Side-chain substitutions in a minibinder against an anti-sigma factor antagonist

The surface covered by the binder was a largely helical face of an anti-sigma factor antagonist from Alphaproteobacteria, where nonpolar and small polar side chains lay among arginines and a lysine. The binder was a 91-residue miniprotein. All structures and outcomes described here were computed, and no affinity measurement supports them.

Target sequence: MNMTEEMRGEVLVLRLAEARLDASKAPALREELIRRVEAGHDRIVLDLSATEFMDSSGLGALVSGLKRMGARGTLAIAGAQGAVARLFQLTRMDRVFALHPSTDAALAQFGV

Starting binder sequence: SGEVLKRVIDKLADAFPKFIIKILSDDDDEEEVIKLIEEKIKALENIFAKYVSKGELTEEELKELKELFKILIGVLKDFLESIKEEAKKNQ

This is the structural model for those sequences.
């Protein structure tokens, strides 16, 4: 999976470099999210600005990551645009995930 | 009419994230979470079937609603599958 990671203070920034987050890529994203949660990261920003398409499988992977984090963790979504942003709006999953226009905006909410 | 479709979409938009938050917050055993998700999928299927039979929506409105139900059910099915796979690994 094409993804980079960076620590910004106590926040792990994951930048997805995949144009499509569908059934072919969602399992890998689920695994990568769960691995970092199990390593102890409880504040994660997932930057989706390079993703042009996402379907229900992609959303399911995000739900799985959030479930593994539990009540104490935060999974913020940054840079969702176009069809990806519309999917969050249509499902109102902006009530489940913290959505931000950019990684910098998400980091500001964490005080970074 | 447009009012019926908007009302259904608004109800789903209110209910779906609340259900997701509920199952995310529930630390009960995996069997309880699986049951809740399976019941929700069935309920969504039944709600859509009722709108197909009632004749209150145009064909275009039903197509729009069908797409939304497919997305919501798809999210639940994907998450359900991942929970069931995790349960198998913990045997």
């Amino acid at each position: 999976m094409n993804m980079t990671e960076e620590m910004r203070g106590e926040v792990l920034v994951l930048r997805l470099a995949e144009a499509r987050l569908d059934a072919s890529k969602a399992p890998a994203l689920r695994e990568e999210l769960i691995r970092r949660v199990e390593a102890g990261h409880d504040r994660i920003v997932l930057d989706l600005s390079a993703t042009e398409f996402m379907d229900s499988s992609g959303l399911g992977a995000l739900v799985s990551g959030l479930k593994r984090m539990g009540a104490r963790g935060t999974l913020a979504i940054a840079g969702a645009q176009g069809a990806v942003a519309r999917l969050f709006q249509l499902t109102r999953m902006d009530r489940v995930f913290a959505l931000h226009p950019s990684t910098d905006a998400a980091l500001a909410q964490f005080g970074v | 009419s447009g009012e019926v479709l908007k009302r259904v979409i608004d109800k789903l938009a209110d209910a779906f994230p609340k259900f997701i938050i509920k199952i995310l917050s529930d630390d009960d055993d995996e069997e309880e979470v699986i049951k809740l998700i399976e019941e929700k999928i069935k309920a969504l299927e039944n709600i859509f079937a009722k709108y197909v039979s009632k004749g209150e929506l145009t064909e275009e409105e039903l197509k729009e609603l069908k797409e939304l139900f497919k997305i919501l059910i798809g999210v639940l099915k994907d998450f359900l599958e991942s929970i069931k796979e995790e349960a198998k690994k913990n045997q």

From binder helix 1, Phe16, Ile20, Ile21 and Leu24 covered target Met93, Val96 and Leu66. From helix 3, Leu68, Ile71, Leu72, Val75 and Phe79 met target Leu90, Leu87, Thr91, Leu59 and Val63, respectively. Binder Asp14, Asp78 and Glu86 formed salt bridges with target Arg95, Arg30 and Arg68. Each variant was made from the best design so far, termed the template.

Ala13Glu + Ile71Arg + Glu86Gln gave a poorer predicted binder than the starting design. Glu13 gained a salt bridge to target Arg92, but position 71 exchanged target Leu87 for Leu90, and Gln86 lay against target Ala23 instead of pairing with Arg68. The binder also sat differently, so the loss could not be traced to one contact.

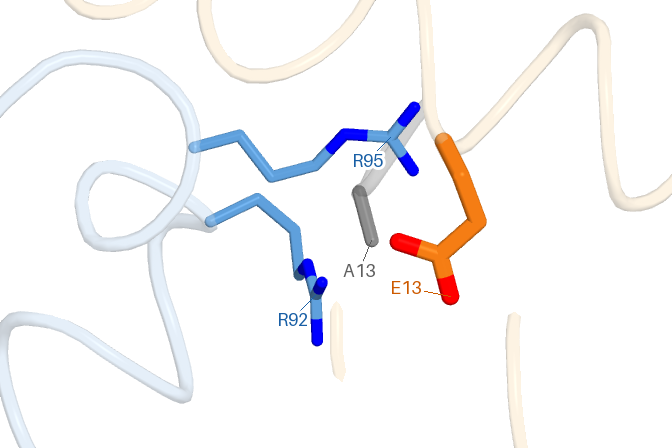
Ala13Glu beside target Arg92 and Arg95, with the old side chain gray, the new one orange and target residues blue. The close-ups each come from a single predicted structure, whose polar contacts are dashed; only those that persist from model to model count as bonds in the text.

Leu72Tyr + Ser82Asn left predicted binding about the same and was not retained. Tyr72 stayed against target Thr91 and added a hydrogen bond to its backbone, while Asn82 reproduced the serine's contacts with target Arg30 and Ser64. Both sites apparently had room for a larger side chain.

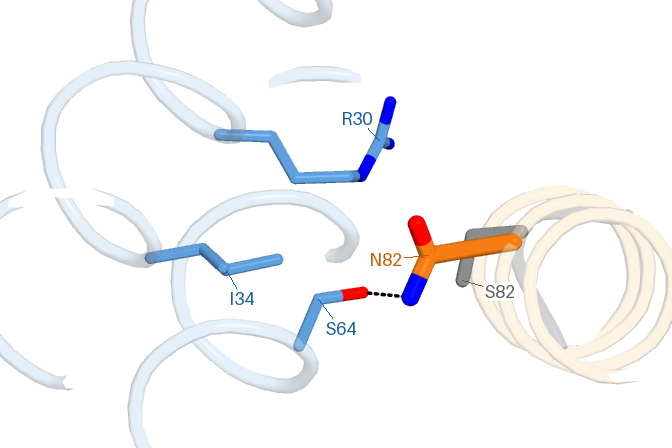
Ser82Asn with target Arg30, Ile34 and Ser64.

Ile71Thr + Leu72Phe + Phe79Trp was computed to be strongly unfavorable. The aromatic replacements kept their predecessors' partners, whereas the shorter, polar Thr71 only grazed target Leu87. Lost nonpolar packing may have contributed, as may the added bulk.

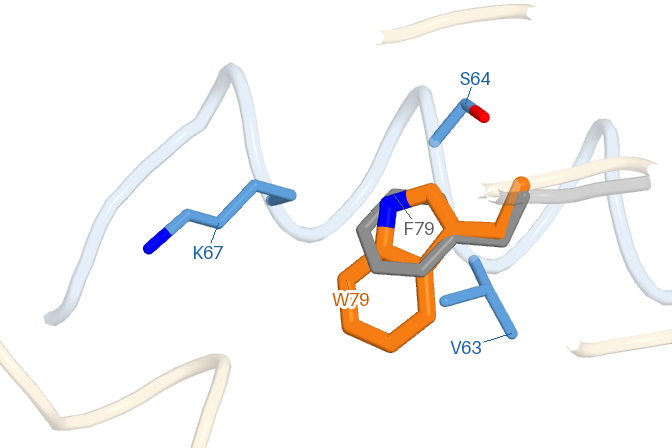
Phe79Trp with target Val63, Ser64 and Lys67.

Ile23Glu + Leu24Asp + Val33Asp was a far poorer predicted binder, with no reliable placement on the target. Ile23 had made a backbone hydrogen bond to target Lys67, and Leu24 had rested on target Leu66 and Lys67. Burying a carboxylate there would probably be costly, and Asp33, in helix 2 away from the interface, may have disturbed the fold.

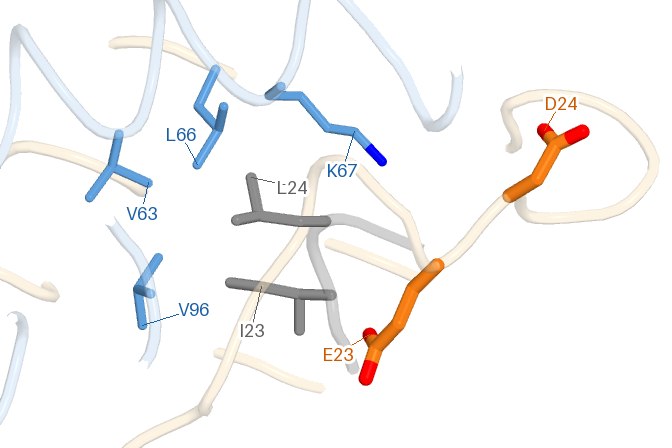
Leu24Asp and Ile23Glu overlaid on the template's pose, with target Leu66 and Lys67.

Asp14Leu + Val75Ile + Ser82Ala was computed to be highly unfavorable, and the complex was ill defined. Leucine could not preserve the salt bridge to target Arg95, nor alanine the hydrogen bond to target Ser64, while isoleucine added bulk beside target Ser56 and Leu59. These effects were not separated.

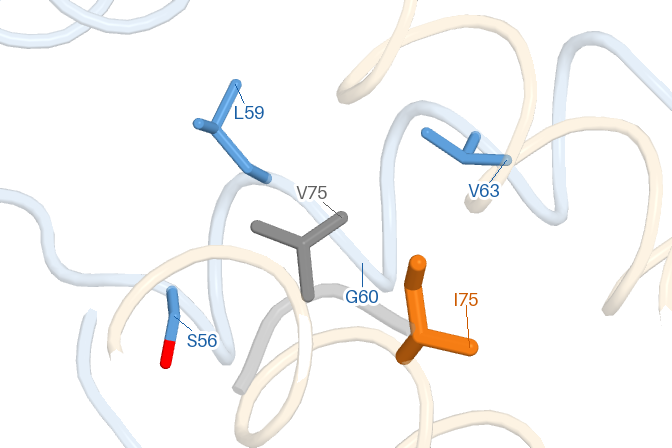
Val75Ile overlaid on the template's pose, with target Ser56 and Leu59.

With Asp26Pro + Val75Lys, the design became a much poorer predicted binder and lacked a dependable binding mode. Lysine put a long, charged chain where valine had fitted against target Leu59. Proline may also have distorted the binder loop whose backbone bonded to target Lys67.

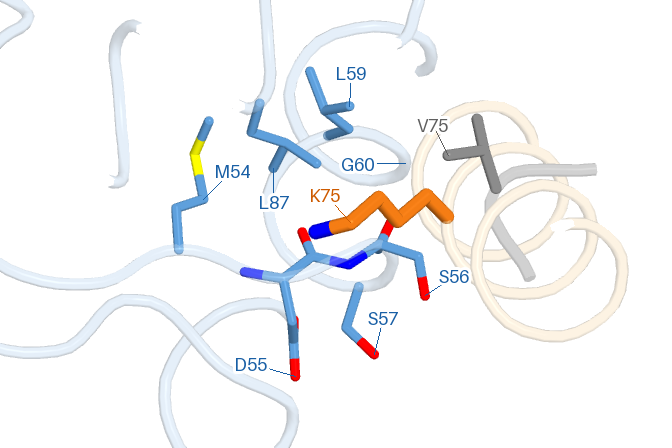
Val75Lys overlaid on the template's pose, with target Ser56, Leu59 and Leu87.

Ala13Asp + Phe16Ser + Gly74Leu was computed to be very unfavorable, leaving the binder's position uncertain. The original residues had touched target Arg92, Met93 and, marginally, Ser56. Removing the aromatic ring from against Met93 was one plausible cause.

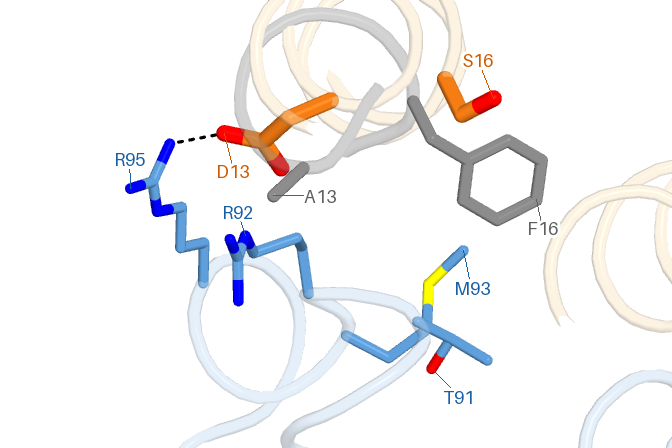
Ala13Asp and Phe16Ser with target Thr91, Arg92, Met93 and Arg95.

Ile21Val + Leu68Asn + Phe79Leu produced a far poorer predicted binder. Val21 and Asn68 scarcely reached target Val96 and Leu90, and Leu79 kept target Val63 but lost Ser64 and Lys67. The backbone bond from binder Asp26 to Lys67 also disappeared. Thinning the packing at several sites together probably explained the decline.

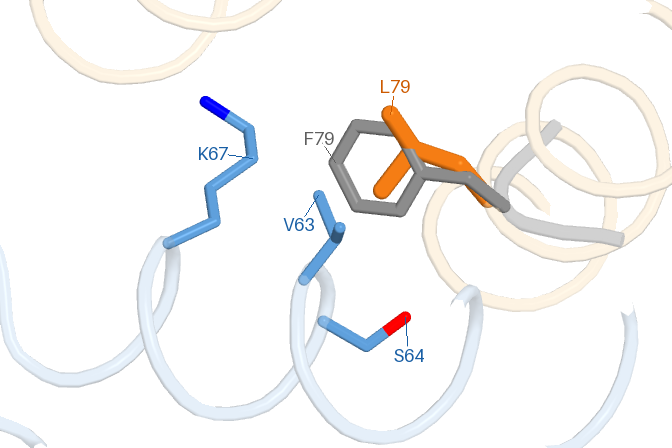
Phe79Leu with target Val63, Ser64 and Lys67.

Pro17Lys + Lys89Arg was a better predicted binder and replaced the starting design as the template. Lys17 added target Met93 to the proline's contacts with Arg92 and Arg95, despite the like charge of Arg95. Binder Asp10 gained a salt bridge to Arg92, while Asp14 lost its bridge to Arg95. Position 89 had no persistent target contact before or after. Removing a proline may have relieved helix 1, although neither substitution was tested alone.

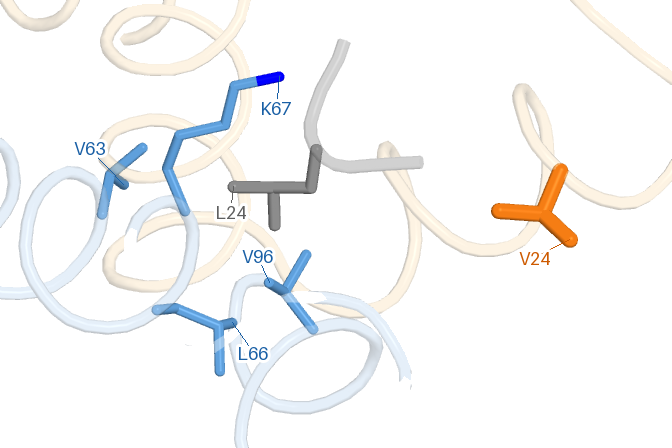
Leu24Val overlaid on the template's pose, with target Leu66 and Lys67.

The preceding template, the starting design, had also given rise to Leu24Val + Asp78Ile + Ser82Asp, tried immediately before Pro17Lys + Lys89Arg. It was computed to be strongly unfavorable, with no credible complex. Valine shortened the reach toward target Leu66, isoleucine removed the charge paired with target Arg30, and aspartate replaced the hydroxyl bonded to target Ser64. Any of these could have mattered.

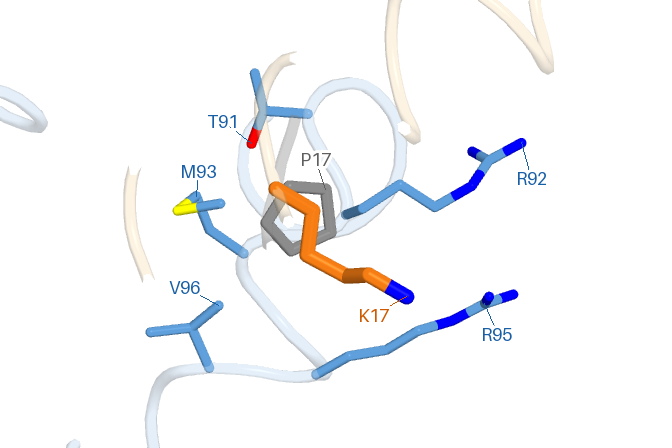
Pro17Lys with target Arg92, Met93 and Arg95.

On the template carrying Lys17 and Arg89, Val75Ile + Glu86Asp was computed to be neutral and was set aside. Ile75 still met target Ser56 and Leu59, and Asp86 preserved the salt bridge to target Arg68. This tolerance suggested that the earlier loss involving Val75Ile owed more to the accompanying substitutions.

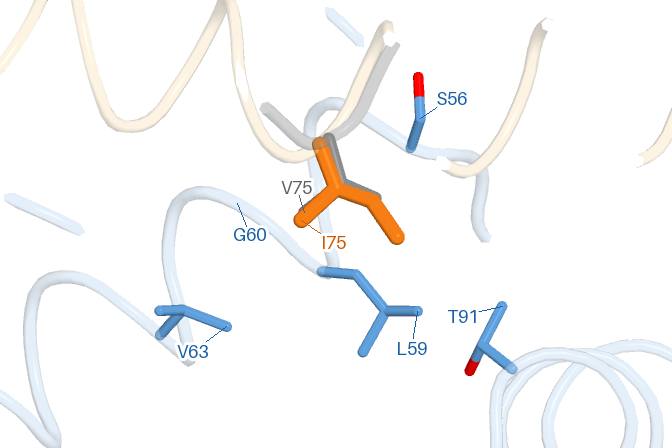
Val75Ile with target Ser56, Leu59, Gly60 and Val63.

Ile23Val + Phe79Leu + Glu86His was computed to be favorable and became the template. Val23 kept its backbone bond and packing with target Lys67, and Leu79 held target Val63 and Ser64 while releasing Lys67. His86 replaced the salt bridge to target Arg68 with a hydrogen bond and packing. No single substitution could be credited, but position 79 evidently did not require a ring.

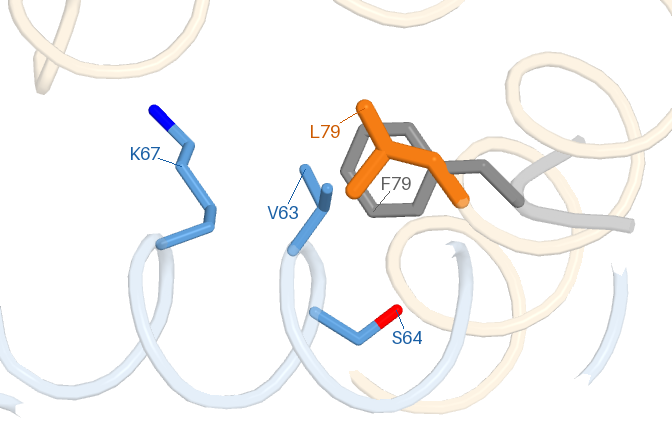
Phe79Leu beside target Val63, Ser64 and Lys67.

Lys17Glu + Asp27Glu + Gly74His made little difference to predicted binding, and the template stood. Glu17 removed the like-charge pairing with target Arg95 but lost Arg92 and Met93. Glu27 and His74, at previously marginal sites, formed hydrogen bonds to the backbone of target Ala71 and to target Ser57, while binder Asp78 lost its salt bridge. Gains and losses may have cancelled.

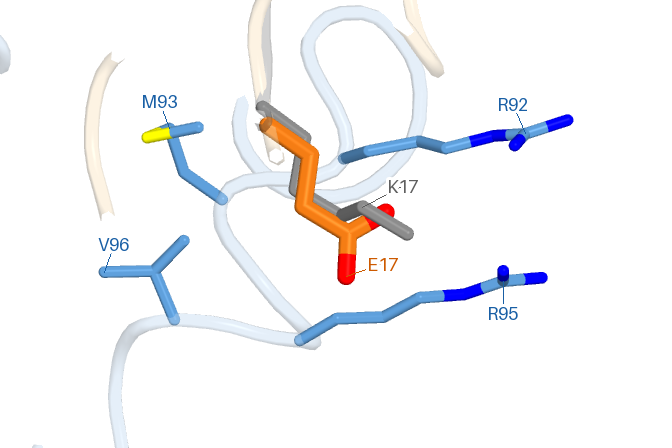
Lys17Glu with target Arg92, Met93 and Arg95.

Ala13Asp + His86Val yielded a much poorer predicted binder that could not be placed reliably. Valine could not supply the histidine's hydrogen bond to target Arg68. Although Ala13 lay against target Arg92, every variant with an acid at position 13 fared worse, hinting that a small, helix-favoring residue suited it better.

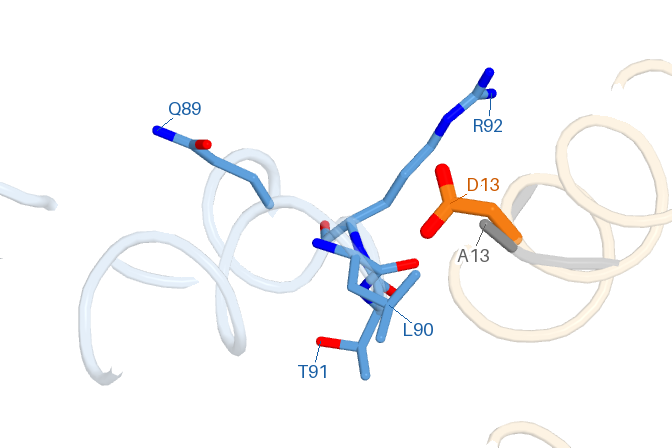
Ala13Asp overlaid on the template's pose, with target Thr91 and Arg92.

Ile20Leu + Leu72Phe was computed to be markedly unfavorable. Leu20 retained target Val63 and Met93, and Phe72 retained target Thr91, so their own contacts did not explain the result. Binder Phe16, Lys17 and Ile21, however, lost target Thr91, Met93 and Val96, respectively, suggesting that helix 1 was less well seated.

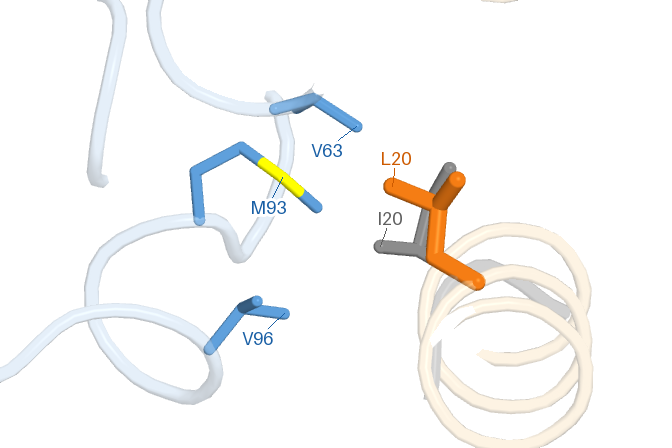
Ile20Leu with target Val63, Met93 and Val96.

Asp78Ser + Leu79Tyr was about as good a predicted binder as the template and was not carried forward. Ser78 traded the salt bridge with target Arg30 for a hydrogen bond to the backbone of target Ser57, and Tyr79 extended to target Lys67. The new contacts may have compensated for the lost charge pair.

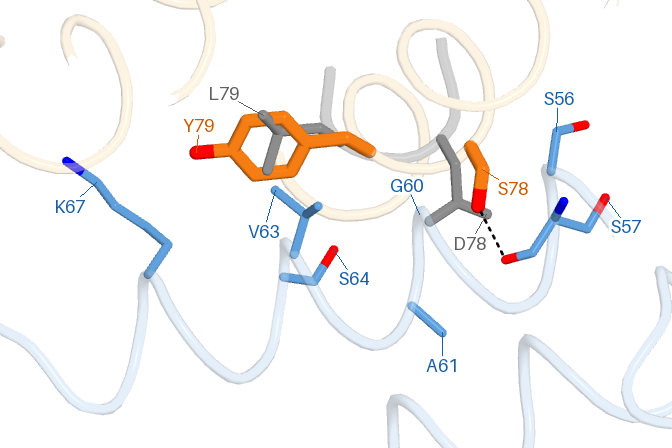
Asp78Ser and Leu79Tyr with target Ser57, Gly60, Val63, Ser64 and Lys67.

Asp10Pro + Leu24Phe resulted in a far poorer predicted binder. Pro10 lost the salt bridge to target Arg92 and probably strained helix 1. Phe24 added target Val63 to the leucine's contacts, but the backbone bond between binder Asp26 and target Lys67 was lost.

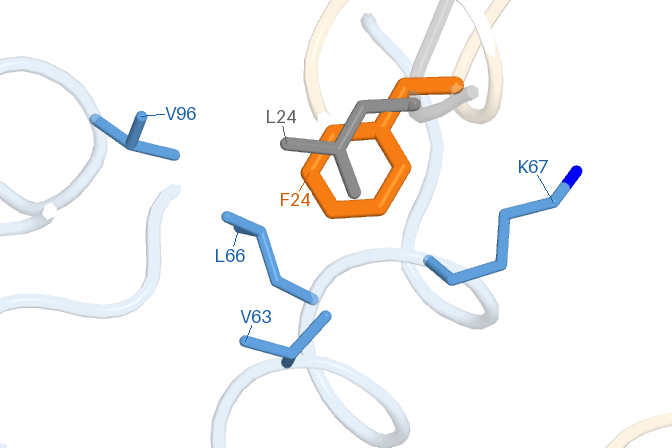
Leu24Phe with target Val63, Leu66 and Lys67.

The best design overall carried Pro17Lys + Ile23Val + Phe79Leu + Glu86His + Lys89Arg. It was a better predicted binder than the starting design, and its interface was modelled with confidence.

Final binder sequence: SGEVLKRVIDKLADAFKKFIIKVLSDDDDEEEVIKLIEEKIKALENIFAKYVSKGELTEEELKELKELFKILIGVLKDLLESIKEHAKRNQ

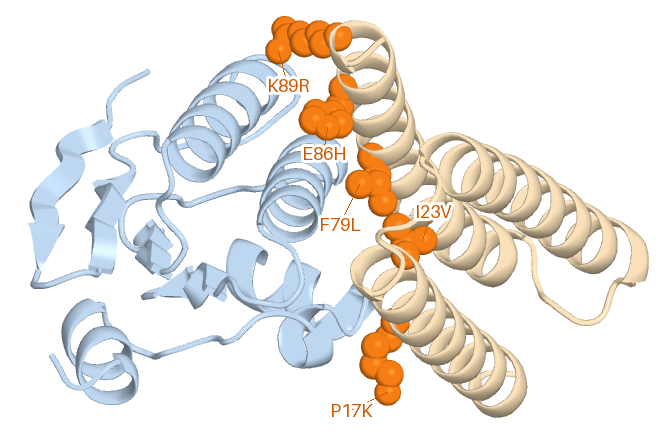
The final complex, with the target pale blue, the binder pale orange and side chains differing from the start as orange spheres.

Because substitutions always came in groups, preferences at single positions remained inferences. The predictions favored a nonpolar core, with binder Phe16, Ile20, Ile21 and Leu24 over target Met93, Val63, Val96 and Leu66, and binder Leu68, Ile71, Leu72 and Val75 over target Leu90, Leu87, Thr91 and Leu59. Binder position 75 accepted valine or isoleucine, and position 79 leucine, phenylalanine or tyrosine. Around this core, they favored Asp10 and a small Ala13 beside target Arg92, a helix-compatible residue at 17, backbone bonds from 23 and 26 to target Lys67, and polar partners at 78, 82 and 86, with histidine or an acid facing target Arg68. They disfavored variants that put charged or small polar residues into the core, proline into helix 1, an acid at 13, or phenylalanine at 72, although tyrosine was tolerated there.